# Side-chain requirements for an antibody against an archaeal thioredoxin-like protein

The target is an archaeal protein containing a thioredoxin-like fold.

Target sequence: MRVSNDVLREIEITFFFTPDCESCEEVYEFIEENLERISTEIGVKVTLKPIEVFSHLSIAEELGIVAVPSILIGKRMIIGSKEKSELIDEIKEAIKEVVESE

The binder is an antibody Fv, with this starting sequence: VH: QVQLVQSGAEVKKPGSSVKVSCKASGGLKYFLRIGWVRQAPGQGLEWMGVIDFFSGSTDYPQRFQGRVTITADESTATAYMELRSLRSDDTAVYYCARLRLRDSGSFTALYWGQGTLVTVSS VL: DIQMTQSPSSLSASVGDRVTITCRASDMISSALNWYQHKPGEAPKLLIYSASNLDTGVPSRFSGSGSGTDFTLTINNLQPEDFATYYCQQGLNLIFSFGGGTKVEIK

Computed backbone of the complex, before any changes:
């Protein structure tokens, strides 16, 4: 008898922001509000991890963060200045790419 | 999702104190600022003060200076408002609100708790 | 502390009317003026921030204007769900001040 594999695949979205980014709070909350819907539509558990850039400069430099907010999903970097509906669509697409590559 | 959940209703005697809690969830904790507003029966909204969780700074309007203390527990994302030396005219619904910083450097009260009724009677 | 003077304290109106509510600050607040709608049994709801910007989901029949010390909330084509009490609030700093409120009642 095989042991169950019913733990949902977990995909982590990393959200990069700075203290002086006035739009970052609103964009973060918009993504957060949509996580459950995205998770249900794709069939994975999507979580959101905020990283404050100035406290993690070596990571930000390694990843080439040049603007905030920026969203990392797998290897794909998304710049959060997009229209909100376009942003969610791009996030879904990036998550699907991660799921399909594995 | 940003949510604010307040502690339950309280009945207090004149001269005592009350401490209302407000637990925040969701959103970026770096920007967490919780203000307090009350409304007595038949009255308007009254600002009581605010705490910035990151700095620990508080600000109070003059009419509550010395009577109100707002504190925070950053680890649980919970703010507390304590009002001392209660009088019957302190009977009100007490709200917490999460503030949003706007482009002009000003603030709005964007997210609100459900309200806590505090009744002061002998 | 900055005092906010709101008028009128109440008004009666019919569905379809245009109503105007004014708010004056005791000192310059630039555009740091917000408007809230408050119905009994509910928490206040943000309508307009920074004098003229509608919050997400607020109908376009609401509008705000003004800067400095004098501000106006306008409701065009008043709807049944708009009968409520409206408050202005200055947010220039973290010592907020609310206006006294304007109760909008059905005529």
């Amino acid at each position: 008898m095989r042991v169950s594999n019913d733990v949902l695949r977990e995909i982590e979205i990393t959200f990069f922001f700075t203290p002086d980014c006035e739009s970052c709070e609103e964009v973060y909350e918009f993504i957060e509000e949509n996580l459950e819907r995205i998770s249900t539509e794709i069939g994975v558990k999507v979580t959101l991890k905020p990283i404050e850039v100035f406290s993690h400069l070596s990571i930000a430099e390694e990843l080439g963060i040049v603007a905030v907010p920026s969203i990392l999903i797998g290897k794909r970097m998304i710049i959060g200045s997009k229209e909100k509906s376009e942003l969610i669509d791009e996030i879904k697409e990036a998550i699907k790419e991660v799921v399909e590559s594995e | 999702q940003v949510q604010l959940v307040q502690s339950g209703a309280e009945v207090k005697k004149p001269g005592s104190s009350v401490k209302v809690s407000c637990k925040a969830s969701g959103g970026l904790k770096y920007f967490l600022r919780i203000g307090w507003v009350r409304q007595a029966p038949g009255q308007g909204l009254e600002w009581m003060g605010v705490i910035d969780f990151f700095s620990g700074s508080t600000d109070y309007p003059q009419r509550f200076q010395g009577r109100v203390t707002i504190t925070a527990d950053e680890s649980t994302a919970t703010a507390y408002m304590e009002l001392r030396s209660l009088r019957s005219d302190d009977t009100a619904v007490y709200y917490c609100a999460r503030l949003r910083l706007r482009d002009s450097g000003s603030f709005t009260a964007l997210y609100w708790g459900q309200g806590t009724l505090v009744t002061v009677s002998s | 502390d900055i005092q906010m003077t709101q008028s009128p304290s109440s008004l009666s109106a019919s569905v379809g009317d245009r109503v105007t509510i004014t708010c004056r600050a005791s000192d310059m607040i630039s555009s740091a003026l917000n408007w809230y709608q408050h119905k009994p049994g509910e928490a206040p709801k943000l309508l307009i921030y920074s004098a003229s910007n509608l919050d997400t989901g607020v109908p376009s029949r609401f509008s705000g204007s003004g800067s400095g010390t004098d501000f106006t909330l306008t409701i065009n084509n008043l709807q049944p769900e708009d009968f409520a009490t409206y408050y202005c609030q200055q947010g220039l700093n973290l010592i907020f001040s609310f206006g006294g409120g304007t109760k909008v009642e059905i005529k």

The site on the target combines an acidic helix, bearing Glu25, Tyr28, Glu29 and Glu32, with a nonpolar patch around Phe17, Pro19 and Pro50 on neighbouring strands and a loop. Residues are numbered sequentially along each chain, without an antibody numbering scheme. All structures and changes in binding described here are computed, and none is measured experimentally. Each design is made from and compared with the reference, the best design so far, which is initially the starting Fv.

1. The heavy-chain substitution p.Ser104Asp alters a CDR-H3 residue that has no persistent contact with the target. Predicted binding is essentially unchanged, and serine is kept. The aspartate finds no partner either, so the position probably lies too far from the surface for its charge to matter much.

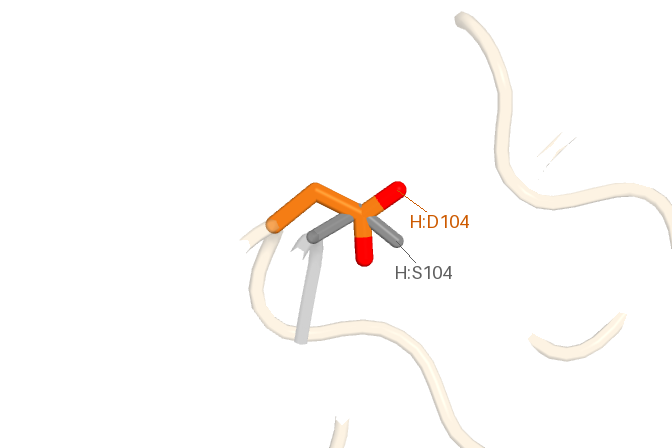
Heavy-chain p.Ser104Asp, with no target residue near enough to draw; close-ups show the old side chain in gray, the new one in orange and target residues in blue. Each close-up shows one of several predicted models, with close polar atoms joined by dashes; the text follows the consensus of the predictions, so the two can differ.

2. Heavy-chain p.Leu28Ile and p.Arg98Ser are made together. Leu28, in CDR-H1, rests against target Phe17, Tyr28 and Pro50, while Arg98, in CDR-H3, forms a salt bridge with target Glu25. The design underperforms severely in silico and is discarded. It yields no reliable binding geometry; losing a positive charge beside the acidic helix is a plausible cause, but the substitutions are not separated.

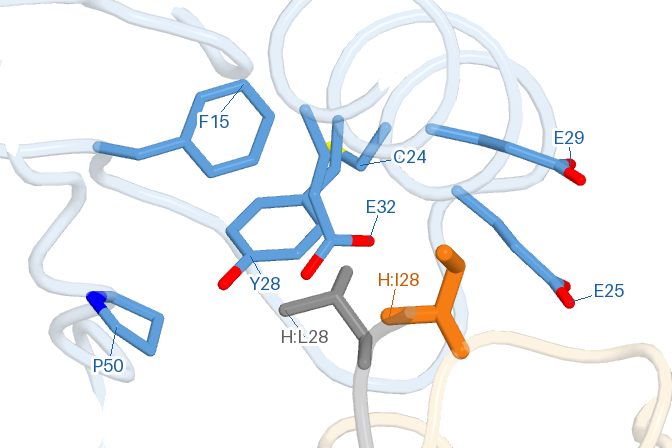
Heavy-chain p.Leu28Ile among target residues including Phe15, Tyr28 and Pro50.

3. Heavy-chain p.Leu28Phe is paired with p.Tyr30Leu. Both original CDR-H1 residues touch target Phe17, with the leucine also meeting target Tyr28 and Pro50, and the tyrosine target Pro19. This is a far poorer predicted binder, so the reference stands. The antibody cannot be placed with confidence, perhaps because a ring crowds heavy-chain position 28, is needed at position 30, or both.

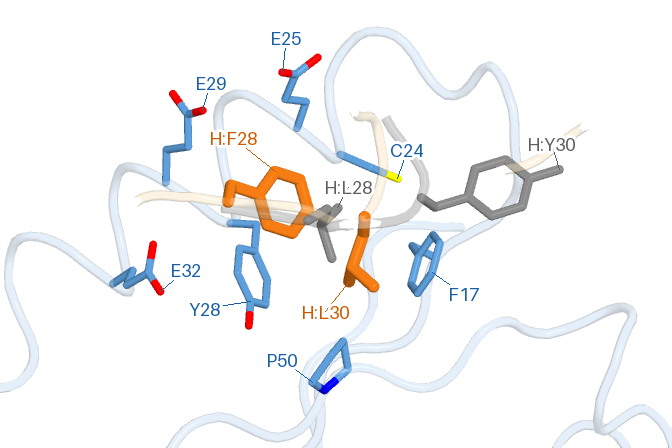
Heavy-chain p.Leu28Phe and p.Tyr30Leu near target Phe17, Tyr28 and Pro50.

4. In CDR-H1, heavy-chain p.Gly26Arg replaces a glycine that only grazes target Glu32. The modelled interaction stays about as strong, and glycine is retained. The arginine lies against that glutamate without forming a salt bridge. Elsewhere, heavy-chain Arg33 pairs with target Asp20, and heavy-chain Leu101 and Phe31 reach target Asp20 and Cys24, respectively. Heavy-chain Val2 loses target Glu29 and heavy-chain Tyr30 loses target Pro19, so gains and losses may cancel.

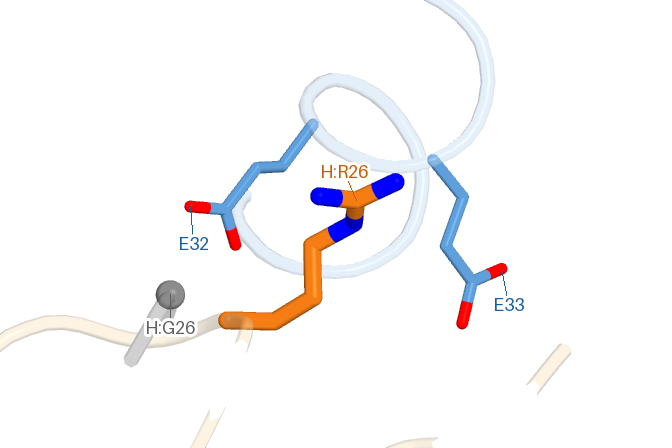
Heavy-chain p.Gly26Arg beside target Glu32 and Glu33.

5. Heavy-chain p.Leu28Trp enlarges the residue facing target Phe17, Tyr28 and Pro50, while p.Asp103Tyr removes a CDR-H3 negative charge close to target Glu22. The pair is predicted to destabilize the complex greatly and is dropped. No dependable arrangement emerges. Any relief of charge repulsion may be outweighed by the bulky indole, consistent with the phenylalanine in design 3.

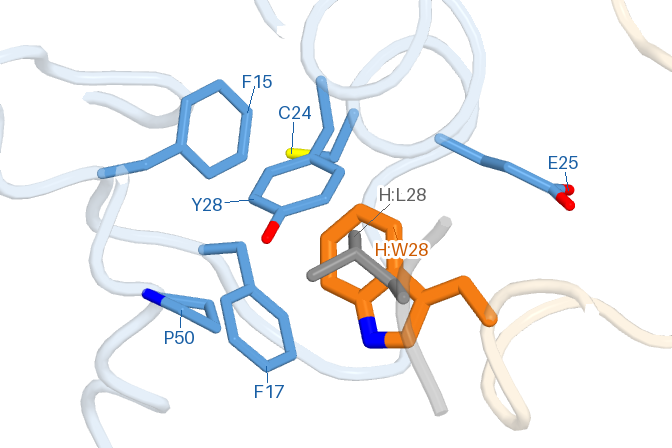
Heavy-chain p.Leu28Trp with target Phe15, Phe17, Tyr28 and Pro50.

6. Heavy-chain p.Leu28Ile returns at the same nonpolar patch, now with p.Leu101Asn, at a CDR-H3 residue in marginal contact with target Glu25. The modelled interaction gets stronger, and this design becomes the reference. The isoleucine keeps its predecessor's partners and adds target Phe15, whereas the asparagine remains peripheral. A β-branched side chain may fit the patch better, although either substitution could contribute. Since isoleucine is tolerated here, p.Arg98Ser becomes the likelier cause of the loss in design 2.

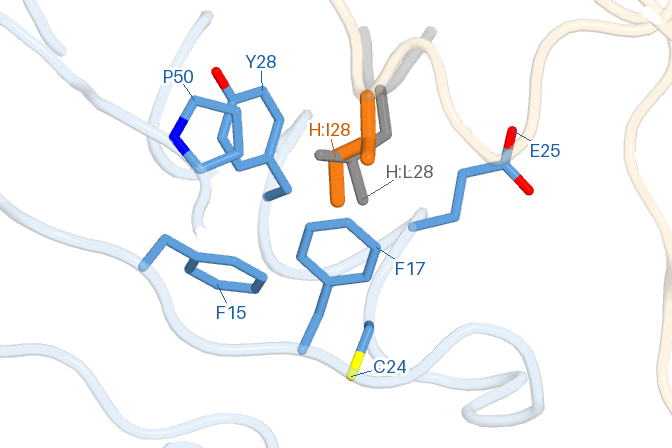
Heavy-chain p.Leu28Ile with target Phe15, Phe17, Tyr28 and Pro50.

7. Heavy-chain p.Leu99Lys and p.Arg100Leu shift a positive charge one place along CDR-H3. Leu99 merely brushes target Glu25, but Arg100 forms salt bridges with target Glu25 and Glu29. The result is expected to be a much weaker binder and is set aside. Its contacts cannot be assigned reliably, but a neighbouring lysine apparently cannot replace an arginine positioned between the glutamates.

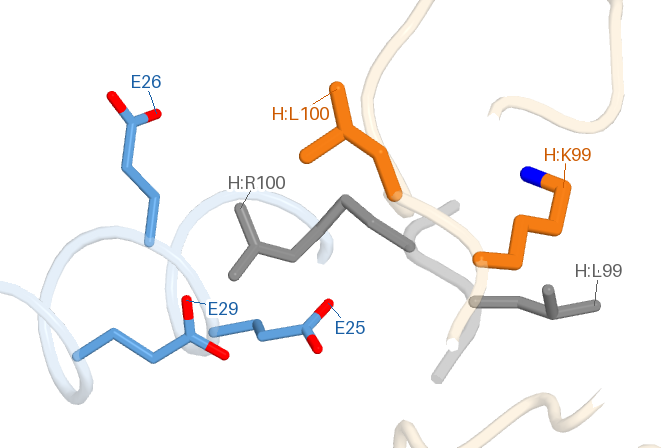
Heavy-chain p.Arg100Leu and p.Leu99Lys beside target Glu25, Glu26 and Glu29.

8. Heavy-chain p.Tyr30Ser removes a ring that now lies against target Phe17 and Glu52, and p.Leu99Trp enlarges the residue skimming target Glu25. The design underperforms in silico and is not adopted. The serine scarcely reaches target Phe17, and the tryptophan has no lasting contact. Heavy-chain Tyr111 also loses its hydrogen bond and packing with target Glu29. New contacts elsewhere, including a salt bridge from heavy-chain Arg98 to that glutamate, seem insufficient to compensate.

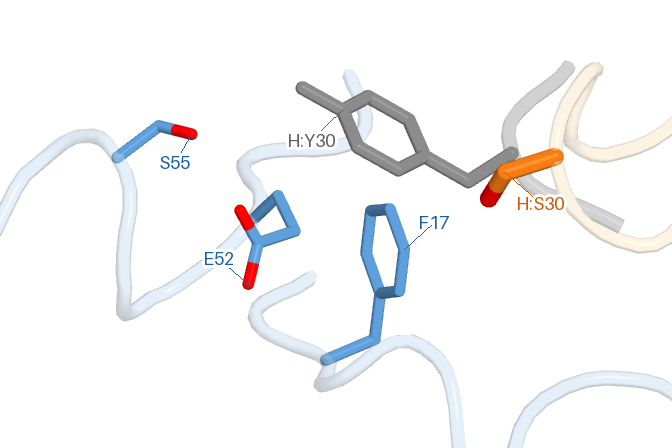
Heavy-chain p.Tyr30Ser near target Phe17, Glu52 and Ser55.

9. Heavy-chain p.Gly27Val alters the CDR-H1 glycine whose backbone hydrogen-bonds to target Glu32. The modelled interaction gets far weaker, and glycine stays. No trustworthy bound structure is obtained. A branched side chain may obstruct close approach to the helix, or the loop may need a backbone conformation that glycine adopts most easily.

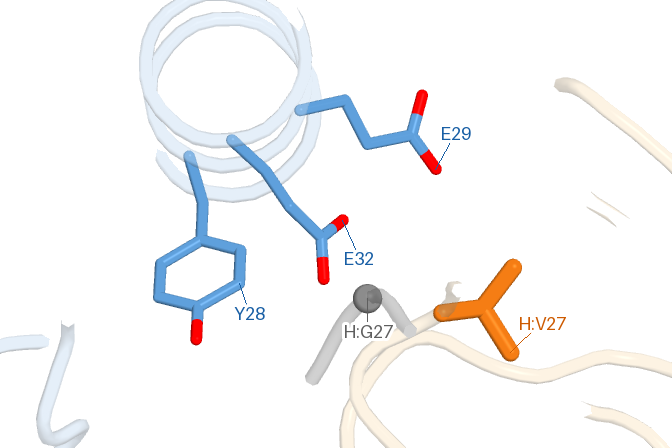
Heavy-chain p.Gly27Val beside target Tyr28, Glu29 and Glu32.

10. Heavy-chain p.Gly27Tyr replaces the same hydrogen-bonding glycine, while p.Phe31Leu removes a CDR-H1 ring that contacts target Phe17, Pro19 and Glu25. Together they are predicted to destabilize the complex severely, and neither is kept. The binding mode is unresolved. In light of design 9, losing glycine could suffice, so little can be inferred about the leucine.

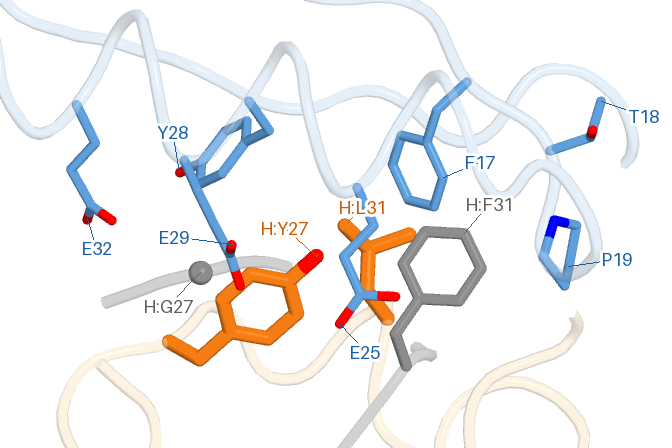
Heavy-chain p.Phe31Leu and p.Gly27Tyr with target Phe17, Pro19, Glu25 and Glu32.

11. Heavy-chain p.Tyr30Phe removes the hydroxyl from the ring touching target Phe17 and Glu52, and p.Asn101Ser shortens a residue at the fringe of target Glu25. This better predicted binder becomes the reference. The phenylalanine contacts target Phe17 and Pro19, and the serine stays marginal. Heavy-chain Arg100 gains contact with target Glu26 but loses its salt bridge to target Glu25. A less polar ring may suit the patch, though the contribution of each substitution is unknown.

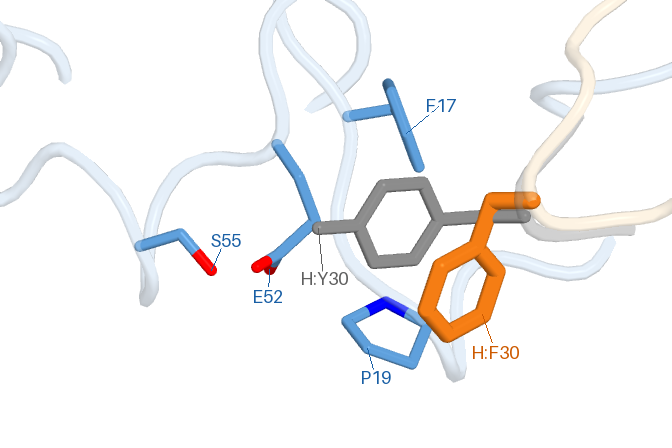
Heavy-chain p.Tyr30Phe with target Phe17, Pro19, Glu52 and Ser55.

12. Heavy-chain p.Phe30Leu exchanges the ring against target Phe17 and Pro19 for an aliphatic group. A much weaker binder is expected, so phenylalanine remains. Leucine touches the same residues, and heavy-chain Arg100 even regains its salt bridge to target Glu25, so the contacts do not explain the loss. A broad, flat ring may cover this surface better, in keeping with designs 3 and 8.

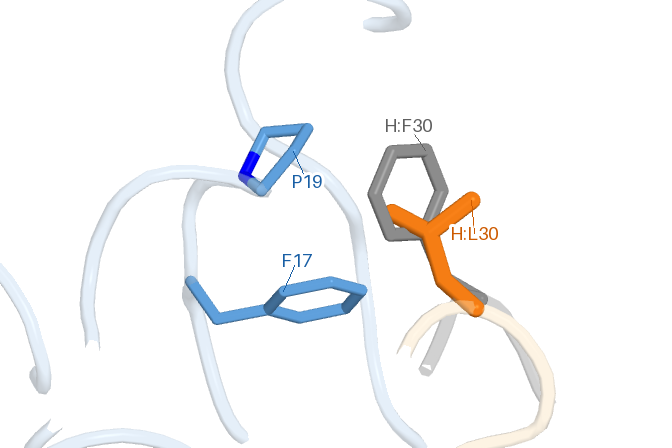
Heavy-chain p.Phe30Leu beside target Phe17 and Pro19.

13. In CDR-H2, heavy-chain p.Phe54Arg replaces a residue with no consistent target contact. The design outperforms the reference in silico and takes its place. The arginine also lacks a stable partner, although heavy-chain Phe30 now reaches target Glu52. Direct contacts offer little explanation; longer-range attraction to the acidic target or a small loop adjustment is possible.

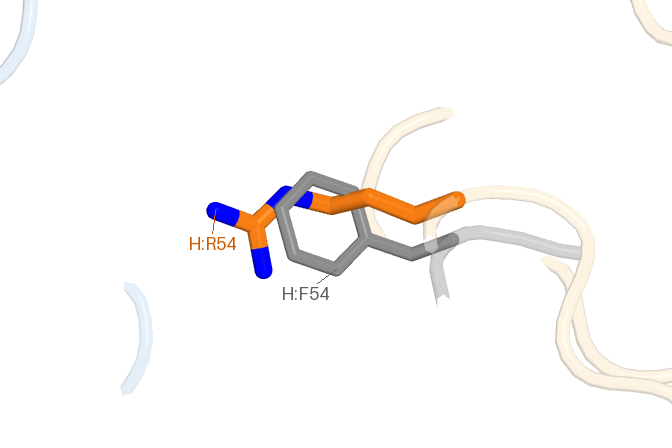
Heavy-chain p.Phe54Arg, with no target residue near enough to draw.

14. Heavy-chain p.Phe30Tyr and p.Phe31Tyr add hydroxyls to the rings that share target Phe17 and Pro19 and touch target Glu52 and Glu25, respectively. The modelled interaction gets weaker, and both phenylalanines are retained. The tyrosines preserve these contacts, and heavy-chain Tyr31 adds a hydrogen bond to the backbone of target Thr18. Stripping water from the hydroxyls may cost more than that bond returns, but neither position can be singled out.

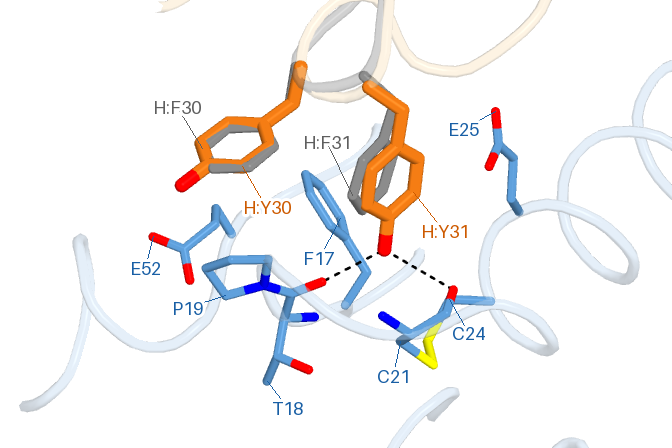
Heavy-chain p.Phe31Tyr and p.Phe30Tyr with target Phe17, Thr18, Pro19, Glu25 and Glu52.

15. Heavy-chain p.Ile28Leu restores the starting residue where isoleucine contacts target Phe15, Phe17, Tyr28 and Pro50. The reversion gives a poorer predicted binder and is rejected. Leucine picks up target Cys24 and Glu25 but loses target Phe15. This isolated change supports a contribution from isoleucine in design 6, probably through a closer fit to the aromatic patch.

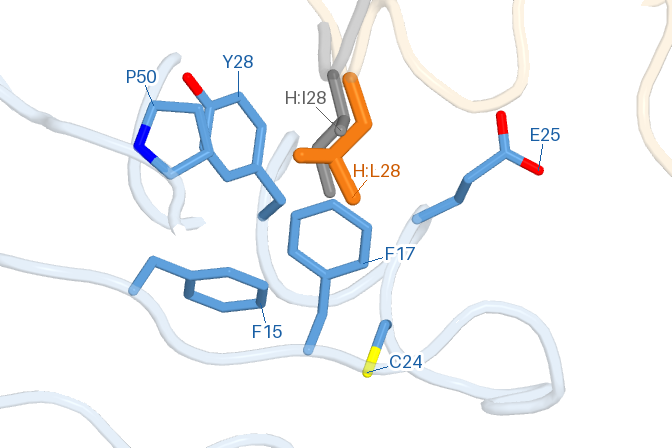
Heavy-chain p.Ile28Leu with target Phe15, Phe17, Cys24, Glu25, Tyr28 and Pro50.

Design 13 is the best overall. It has a confidently modelled interface and is expected to be a far stronger binder than the starting Fv. It carries heavy-chain p.Leu28Ile, p.Tyr30Phe, p.Phe54Arg and p.Leu101Ser, with the light-chain sequence unchanged.

Final sequence: VH: QVQLVQSGAEVKKPGSSVKVSCKASGGIKFFLRIGWVRQAPGQGLEWMGVIDFRSGSTDYPQRFQGRVTITADESTATAYMELRSLRSDDTAVYYCARLRSRDSGSFTALYWGQGTLVTVSS VL: DIQMTQSPSSLSASVGDRVTITCRASDMISSALNWYQHKPGEAPKLLIYSASNLDTGVPSRFSGSGSGTDFTLTINNLQPEDFATYYCQQGLNLIFSFGGGTKVEIK

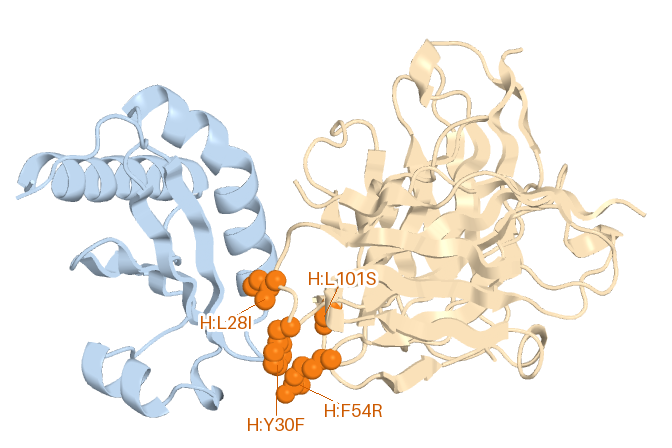
The final complex, with the target in pale blue, the binder in pale orange and side chains that differ from the start as orange spheres.

Against this target, the predictions favor a nonpolar CDR-H1 over the patch around target Phe17 and a basic CDR-H3 beside the acidic helix. In CDR-H1, they favor heavy-chain Gly27 for its backbone hydrogen bond, β-branched Ile28, and the unhydroxylated rings of Phe30 and Phe31. In CDR-H3, heavy-chain Arg100 bridges target Glu25 and Glu29, with heavy-chain Tyr111 and framework Val2 also engaging the latter. Heavy-chain Arg98 appears worth keeping, although its starting salt bridge is not among the final contacts, and heavy-chain Arg54 is favored without a direct partner.

The clearest heavy-chain choices to avoid are valine at position 27 and leucine at 28 or 30. Paired substitutions also argue, less directly, against large rings at 28, serine at 30, tyrosines at both 30 and 31, and removal of either CDR-H3 arginine.